Interviewer: The target is UPF0598 protein CG30010, from Gamasina: MSLRKLVINLTLKSRAGHSRQALRLLTYVQGQAGQKYKREYFYAIDHQGMLFLEDARIKNFTSCFKEHKFLEFFFRRVRVNDVGFYGDEFPYVSPCGVEMNYIKCDDVPIVFTQLEKDILYHNHAGKLLSVPFEPQSLWMVASNGRVYHKGPQRSGGVGLIASKLAIQLSKNFVFEADLPVAYIHNNQDVPFDGRTEAILNSVPHYEGTEG

The starting minibinder is: ETEKEKQFKYKVAFPLLGFELARLLAYNPDASPEEIMKKFREIFKEQYGDADVSEETKEEVVDEVEKVLDRIVNQ

In silico complex, binder last:
């Protein structure tokens, strides 16, 4: 068999097998037995911080998980996927005993949605999930206008400021050459310290140019 | 209650069953509370029916999940 005929045959065989795998880019079944975990589940977190089963056909307010105690339990355990499975498409996990939850994100899994009395609340769990507001940890990515803040270290150390909250915060931004460089807090300019940018670049996150 | 039964309730069953209830609600948005609890009891029996704890402890876990569901429905 000539090399050219061998390459053609390997290509045809590969295309037949890969067409099944390519049609199932996410080769999983919800509740499947894993190599290491008794049951495995697959979730998506959108840029508003809402949690969905990854295979939900409609992902909006009517289909997201809303129960605060469930969300608290889930998000307290979120971390970067270092477990050796599904890391390419599911860069985060939330382990729960014998179950593993794999997480894909529009951006990062922690999304701040409310600020009240210098406390940032995240991922729609009422007051159960929060961090202190530290305006020096604010950072805007120039290419897409997304705003970030320091987040729980276990979950990668960074959270996204949801769009509505980011617009409200931007009223207190101090700009230099059309980029925000500080936040006015209690009548004082608080310069951004740049640490959140470094943390963001060390974790899986959105790298596109759309806001 | 024994330490084994506490471990079953709070480290194994309750966290995992909270996820299971949330998933049942997500997959069955039109199901009644009764239908949800019927499906939940089937899953509980399949996953934990042979757990090495008393039947009373298993019933307490199921009752606790039903209370959580009732709170969700009555919000």
């Amino acid at each position: 068999m000539s090399l050219r005929k061998l390459v053609i045959n390997l290509t045809l065989k590969s295309r037949a097998g890969h067409s099944r795998q390519a049609l199932r880019l996410l080769t999983y079944v919800q509740g499947q037995a894993g190599q290491k975990y008794k049951r495995e589940y697959f979730y998506a977190i959108d840029h508003q911080g809402m949690l969905f089963l990854e295979d939900a056909r409609i992902k909006n307010f009517t289909s997201c998980f809303k129960e605060h105690k469930f969300l608290e339990f889930f998000f307290r355990r979120v971390r970067v996927n270092d477990v050796g499975f599904y890391g390419d498409e599911f860069p985060y996990v939330s382990p729960c005993g014998v179950e593993m939850n794999y997480i894909k994100c529009d951006d990062v899994p922690i999304v701040f949605t409310q600020l009240e009395k210098d406390i940032l609340y995240h991922n729609h769990a009422g007051k159960l999930l929060s961090v202190p507001f530290e305006p020096q940890s604010l950072w805007m990515v120039a290419s897409n206008g997304r705003v970030y803040h320091k987040g729980p270290q276990r979950s990668g150390g960074v959270g996204l400021i949801a769009s509505k909250l980011a617009i409200q915060l931007s009223k207190n931004f101090v700009f230099e050459a059309d980029l925000p460089v500080a936040y006015i807090h209690n009548n004082q300019d608080v310069p951004f310290d740049g640490r959140t940018e470094a943390i963001l670049n060390s974790v899986p996150h959105y790298e596109g140019t759309e806001g | 209650e024994t330490e084994k039964e506490k471990q079953f309730k709070y480290k194994v069953a309750f966290p995992l069953l909270g996820f299971e209830l949330a998933r049942l609600l997500a997959y069955n948005p039109d199901a009644s509370p009764e239908e949800i609890m019927k499906k939940f009891r089937e899953i509980f029996k399949e996953q934990y029916g042979d757990a090495d704890v008393s039947e009373e402890t298993k019933e307490e876990v199921v009752d606790e999940v039903e209370k959580v569901l009732d709170r969700i429905v009555n919000q």

Designer: Every structure and every change in binding described here is predicted, not measured.

Interviewer: The first step is A22H. The binder's A22, in helix 1, rests against the target's F65 and F70. What happens?

Designer: The replacement is predicted to be tolerated, without a gain, so the starting design stays. Histidine keeps both partners, but the binder shifts, and its F19 trades the target's F73 and C96 for F65.

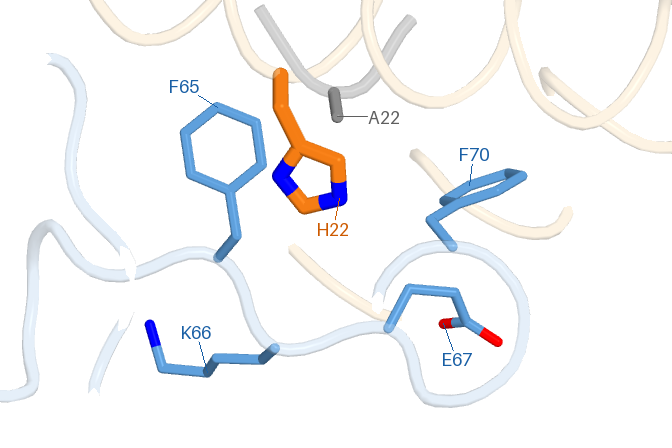
A22H beside the target's F65 and F70, with the old side chain gray, the new one orange and target residues blue. Here and below, any dashes link polar atoms that lie close in one sampled model; some don't hold up in repeat predictions, and the text doesn't count them.

Interviewer: What about L16K/F19L/Q47F? L16 touches the target's C96 and E99, F19 its F70, F73, F74 and C96, and Q47, in helix 2, its R39.

Designer: That combination is inferior by the score and is dropped. No reliable binding arrangement emerges, and the three replacements cannot be judged separately.

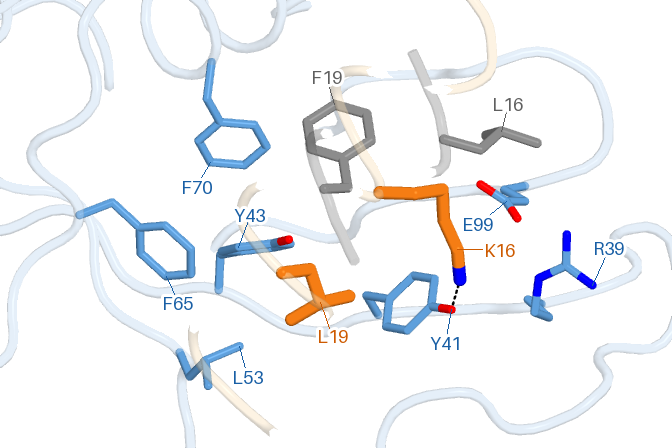
F19L and L16K, with the target's F65, F70 and E99.

Interviewer: L16P/A26Q/Q47R revisits two of those positions and adds A26, which lies against the target's F65.

Designer: It is predicted to be advantageous and becomes the best design so far. P16 keeps the target's C96, while Q26 adds packing on L53 and a hydrogen bond to the S63 backbone. R47 hydrogen-bonds to the target's Y41 and forms a salt bridge with E99. These polar links may outweigh its closeness to the like-charged R39, though no replacement earns the credit alone.

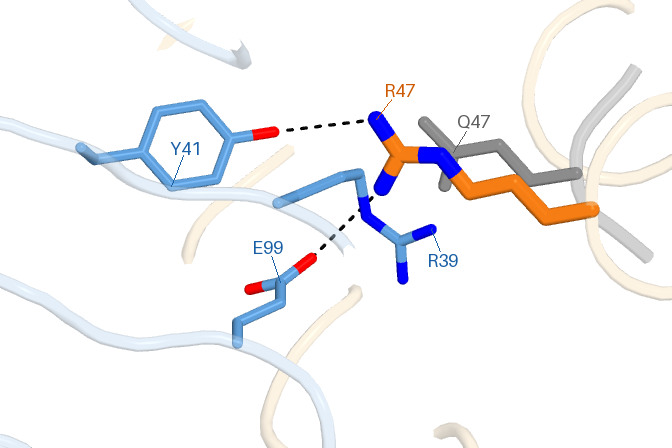
Q47R among the target's R39, Y41 and E99.

Interviewer: Next is R23Q. The binder's R23 hydrogen-bonds to the target's Y41 and Y43, and packs against Y41 and L53.

Designer: This is predicted to be very damaging, with no dependable placement of the binder, so arginine stays. Glutamine can hydrogen-bond too, but probably lacks the reach to engage both tyrosines.

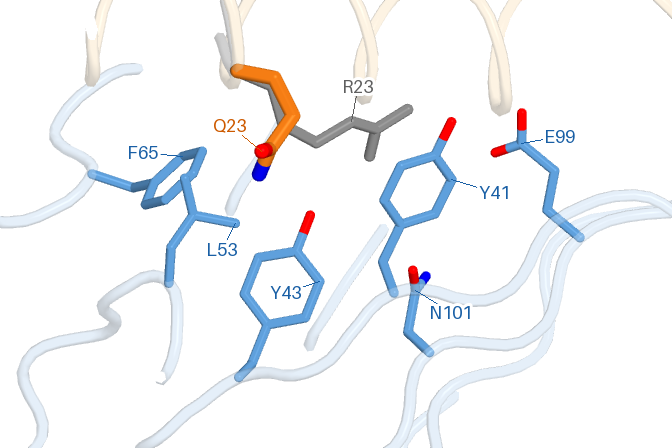
R23Q laid onto the earlier design's pose, near the target's Y41, Y43 and L53.

Interviewer: And F19G, removing the ring that sits against the target's F70, F74 and C96?

Designer: It is predicted to be tolerated, though with no improvement F19 remains. Glycine only grazes F70, and the contacts do not explain why losing the ring costs so little.

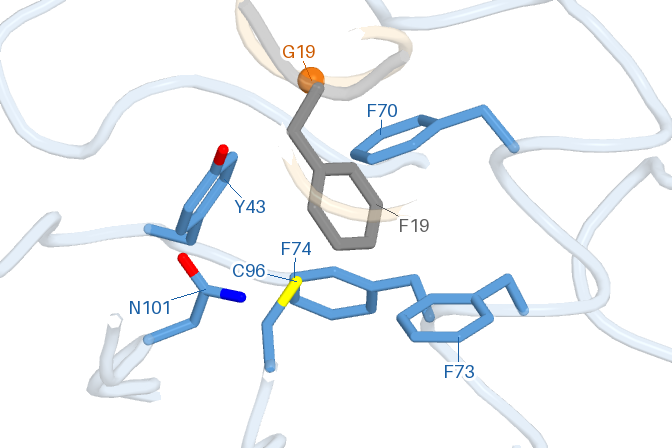
F19G facing the target's F70, F74 and C96.

Interviewer: In P16Q/L21I/A22G, P16 touches the target's C96, L21 has no consistent partner, and A22 meets F65 and F70.

Designer: The set is inferior by the score and is discarded, with no trustworthy model of the complex. Glycine might loosen helix 1, but either other replacement could be responsible.

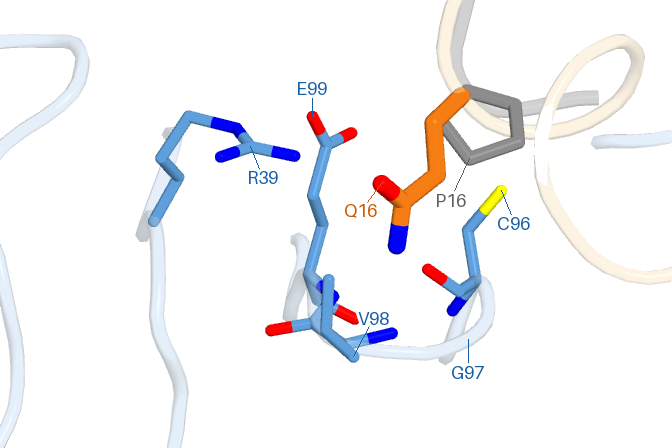
P16Q laid onto the earlier design's pose, near the target's C96 and E99.

Interviewer: Q26R replaces the glutamine that packs on the target's L53 and F65 and bonds to the S63 backbone.

Designer: By the score it is far inferior, so Q26 is kept. The binder's position becomes uncertain. A longer, charged side chain may be hard to accommodate beside those hydrophobic residues.

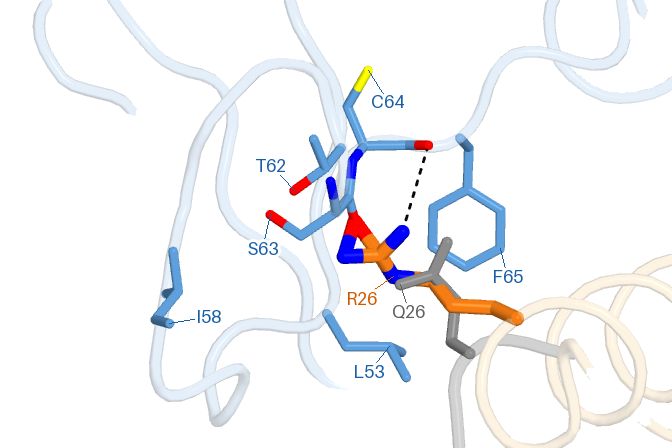
Q26R near the target's L53, S63 and F65.

Interviewer: How about Y27Q, where the binder's tyrosine leans on the target's L53?

Designer: That is predicted to be damaging, and tyrosine stays. No convincing arrangement appears, perhaps because a polar amide covers leucine less well than a broad ring does.

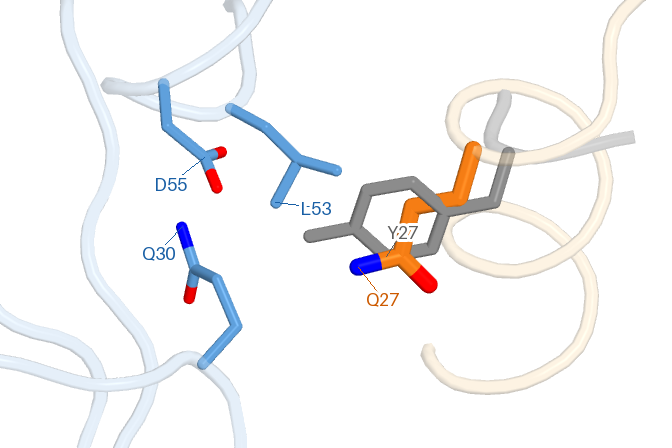
Y27Q with the target's Q30, L53 and D55.

Interviewer: Take F19N/Y27L/R47K. F19 contacts the target's F70, F74 and C96, Y27 its L53, and R47 its R39, Y41 and E99.

Designer: Together they are predicted to be severely damaging and are not retained. Two rings and arginine's branched tip disappear at once, and without a credible complex the cause remains open.

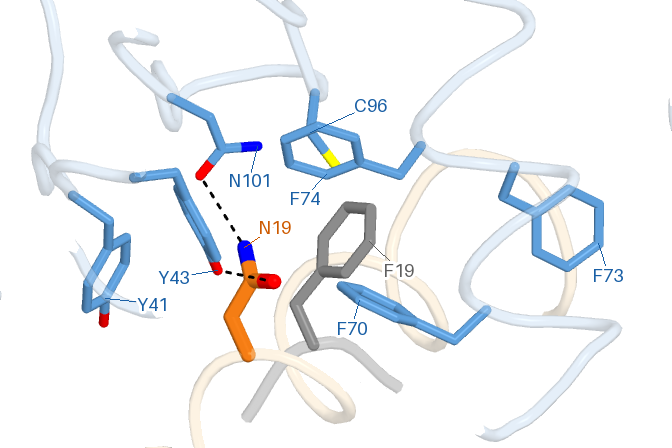
F19N near the target's F70, F74 and C96.

Interviewer: Then comes P15I, at a helix 1 proline that just brushes the target's C96.

Designer: It is about level by the score, so P15 stays. Isoleucine reaches the target's F70 and F73, and the binder's Y27 picks up D55, yet the added contacts bring no clear benefit.

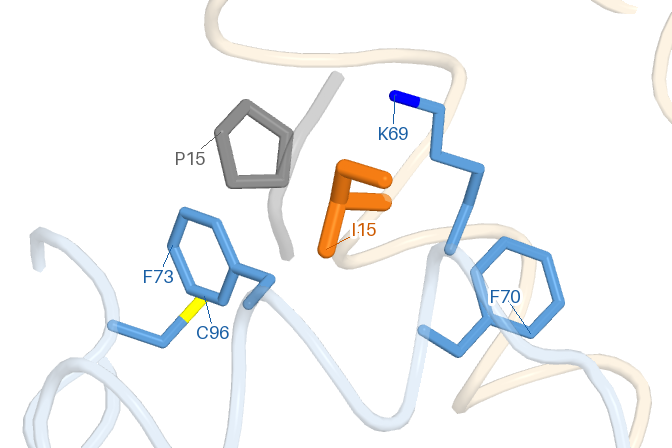
P15I beside the target's F70, F73 and C96.

Interviewer: What does A22W do to the alanine's spot against the target's F65 and F70?

Designer: It is predicted to be highly advantageous and gives the best design so far. Tryptophan spreads across the target's Y43, F52, L53, C64 and F65. The binder's F14 also meets F70, although Q26 loses its bond to S63. The large indole seems to fill a mostly hydrophobic space that neither alanine nor histidine spans.

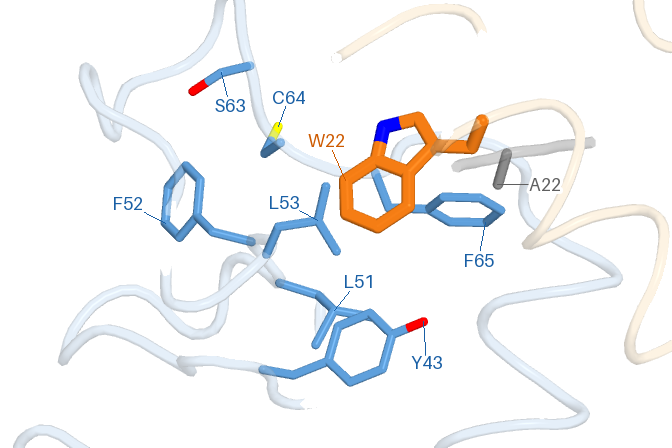
A22W among the target's Y43, F52, L53, C64 and F65.

Interviewer: Now K11N/F19G/Q26V. K11 has no regular contact, F19 at this point packs on the target's Y43, F65, F70 and F74, and Q26 on L53.

Designer: This is far inferior by the score and is set aside. N11 skims the target's F73, V26 keeps L53, and G19 scarcely reaches F65 and F70. The binder shifts, its W22 losing Y43 and F52 and its F14 losing F70, so weaker aromatic packing may be responsible.

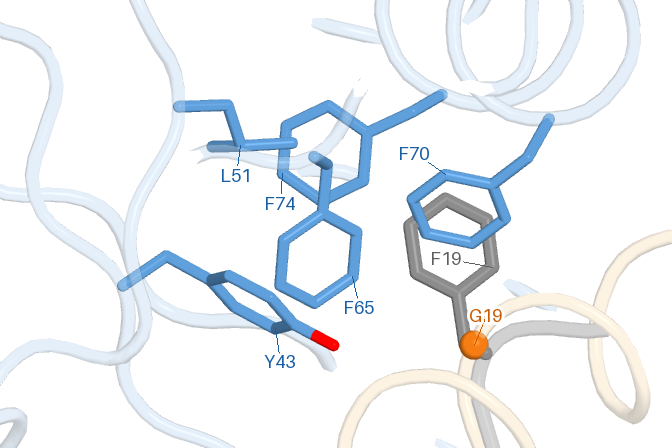
F19G, from K11N/F19G/Q26V, with the target's Y43, F65, F70 and F74.

Interviewer: And F19G alone, taking away that same ring with W22 present?

Designer: It is predicted to be strongly damaging, so F19 stays. W22 and F14 lose the same contacts, and this replacement suffices for a large loss. Since it is tolerated alongside A22, I infer that F19 matters here partly by keeping the tryptophan seated.

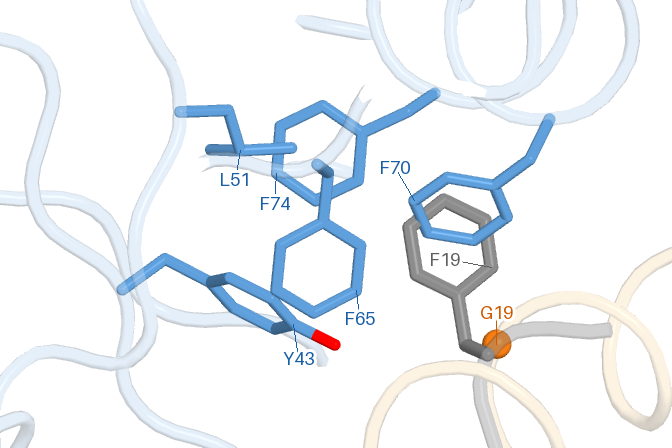
F19G alone, facing the target's Y43, F65, F70 and F74.

Interviewer: F14L changes another helix 1 ring, the one resting on the target's F70.

Designer: The result is superior by the score and is now the best design so far. Leucine makes only glancing contact with F70, so the contacts do not account for the gain.

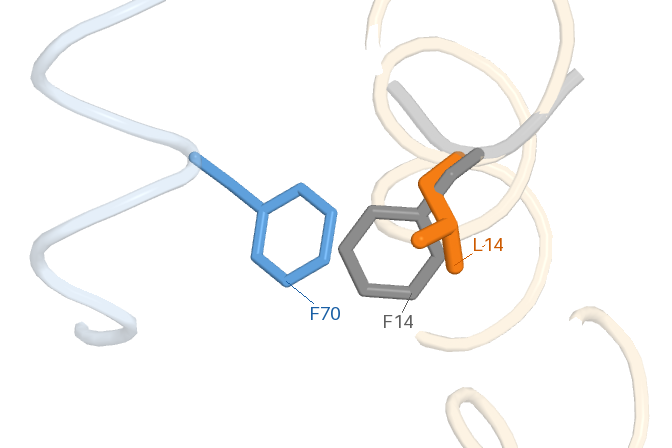
F14L next to the target's F70.

Interviewer: In helix 3, I72K puts a positive charge where isoleucine packs against the target's E67.

Designer: It is predicted to be damaging, and I72 is retained. Lysine hardly touches E67 and forms no salt bridge, so it apparently gives up packing for nothing in return.

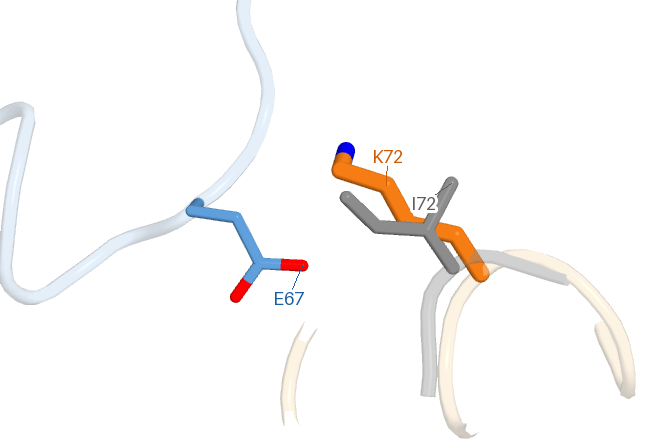
I72K next to the target's E67.

Interviewer: Consider F8R/G18L/W22F. F8 has no stable contact, G18 grazes the target's F65 and F70, and W22 spans Y43, F52, L53, C64 and F65.

Designer: It is much inferior by the score and is not adopted. Neither R8 nor L18 finds a steady partner. The binder moves, with F22 lying on the target's F65, E67 and F70, and F19 leaving Y43 and F65 for F73 and C96. Losing the indole is a plausible cause, but it is not isolated here.

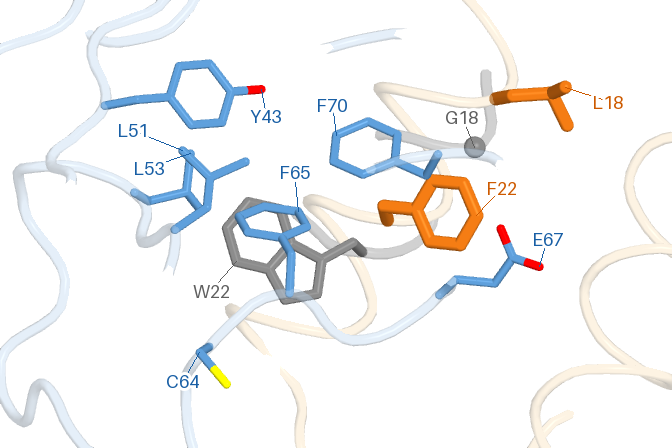
W22F and G18L, with the target's Y43, L53, F65 and F70.

Interviewer: What about R23A, trimming the arginine that bonds to the target's Y41 and Y43 and packs on L53?

Designer: The replacement is predicted to be very damaging, leaving the binder without a well-defined position, and R23 stays. Alanine cannot supply those hydrogen bonds, and W22 apparently cannot compensate.

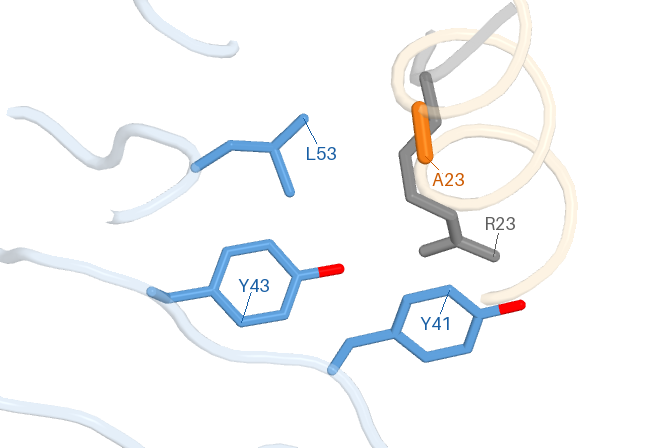
R23A with the target's Y41, Y43 and L53.

Interviewer: And R23N, offering those same tyrosines a short amide?

Designer: That is far inferior by the score, again without a reliable complex, so arginine is kept. Glutamine, alanine and asparagine all fare badly, suggesting that this site needs arginine's length, its charged hydrogen-bonding tip, or both.

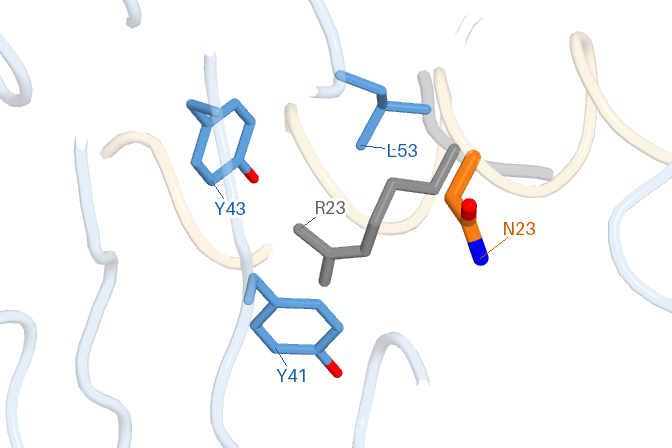
R23N laid onto the earlier design's pose, near the target's Y41, Y43 and L53.

Interviewer: Which design is best overall?

Designer: The one combining L16P/A26Q/Q47R, A22W and F14L, which is far superior to the start by the score and has a confidently modelled interface. Its sequence is: ETEKEKQFKYKVALPPLGFELWRLLQYNPDASPEEIMKKFREIFKERYGDADVSEETKEEVVDEVEKVLDRIVNQ

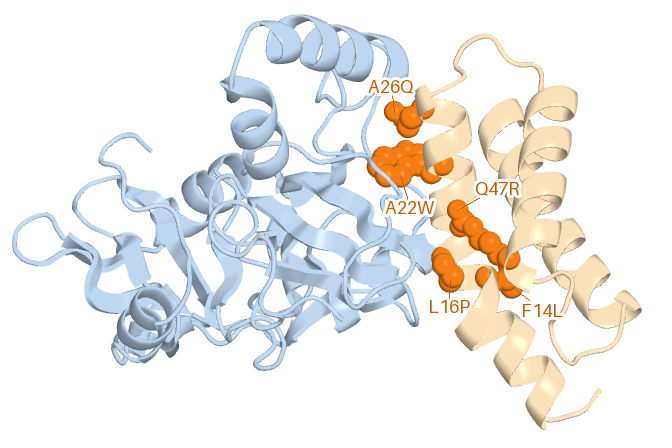
The whole final complex, with the target pale blue, the binder pale orange and the side chains that differ from the start as orange spheres.

Interviewer: So what does this target want from a binder?

Designer: The predictions favor a helix 1 carrying two large aromatics and an arginine. The binder's W22 covers the target's Y43, F52, L53, C64 and F65, while F19 beside it packs on Y43, L51, F65, F70 and F74. R23 hydrogen-bonds to the target's Y41 and Y43.

Around that core, they favor the binder's Q26 and Y27 over the target's L53, isoleucine over lysine at 72, and leucine over phenylalanine at 14. R47 links to the target's Y41 and E99, though its benefit, like that of P16, is seen only in combination.

They argue against shortening R23, stripping F19 once W22 is present, or placing arginine at 26 or glutamine at 27. Extra contacts, as with isoleucine at 15, need not improve predicted binding, and a replacement tolerated in one design can be costly once a neighbor changes.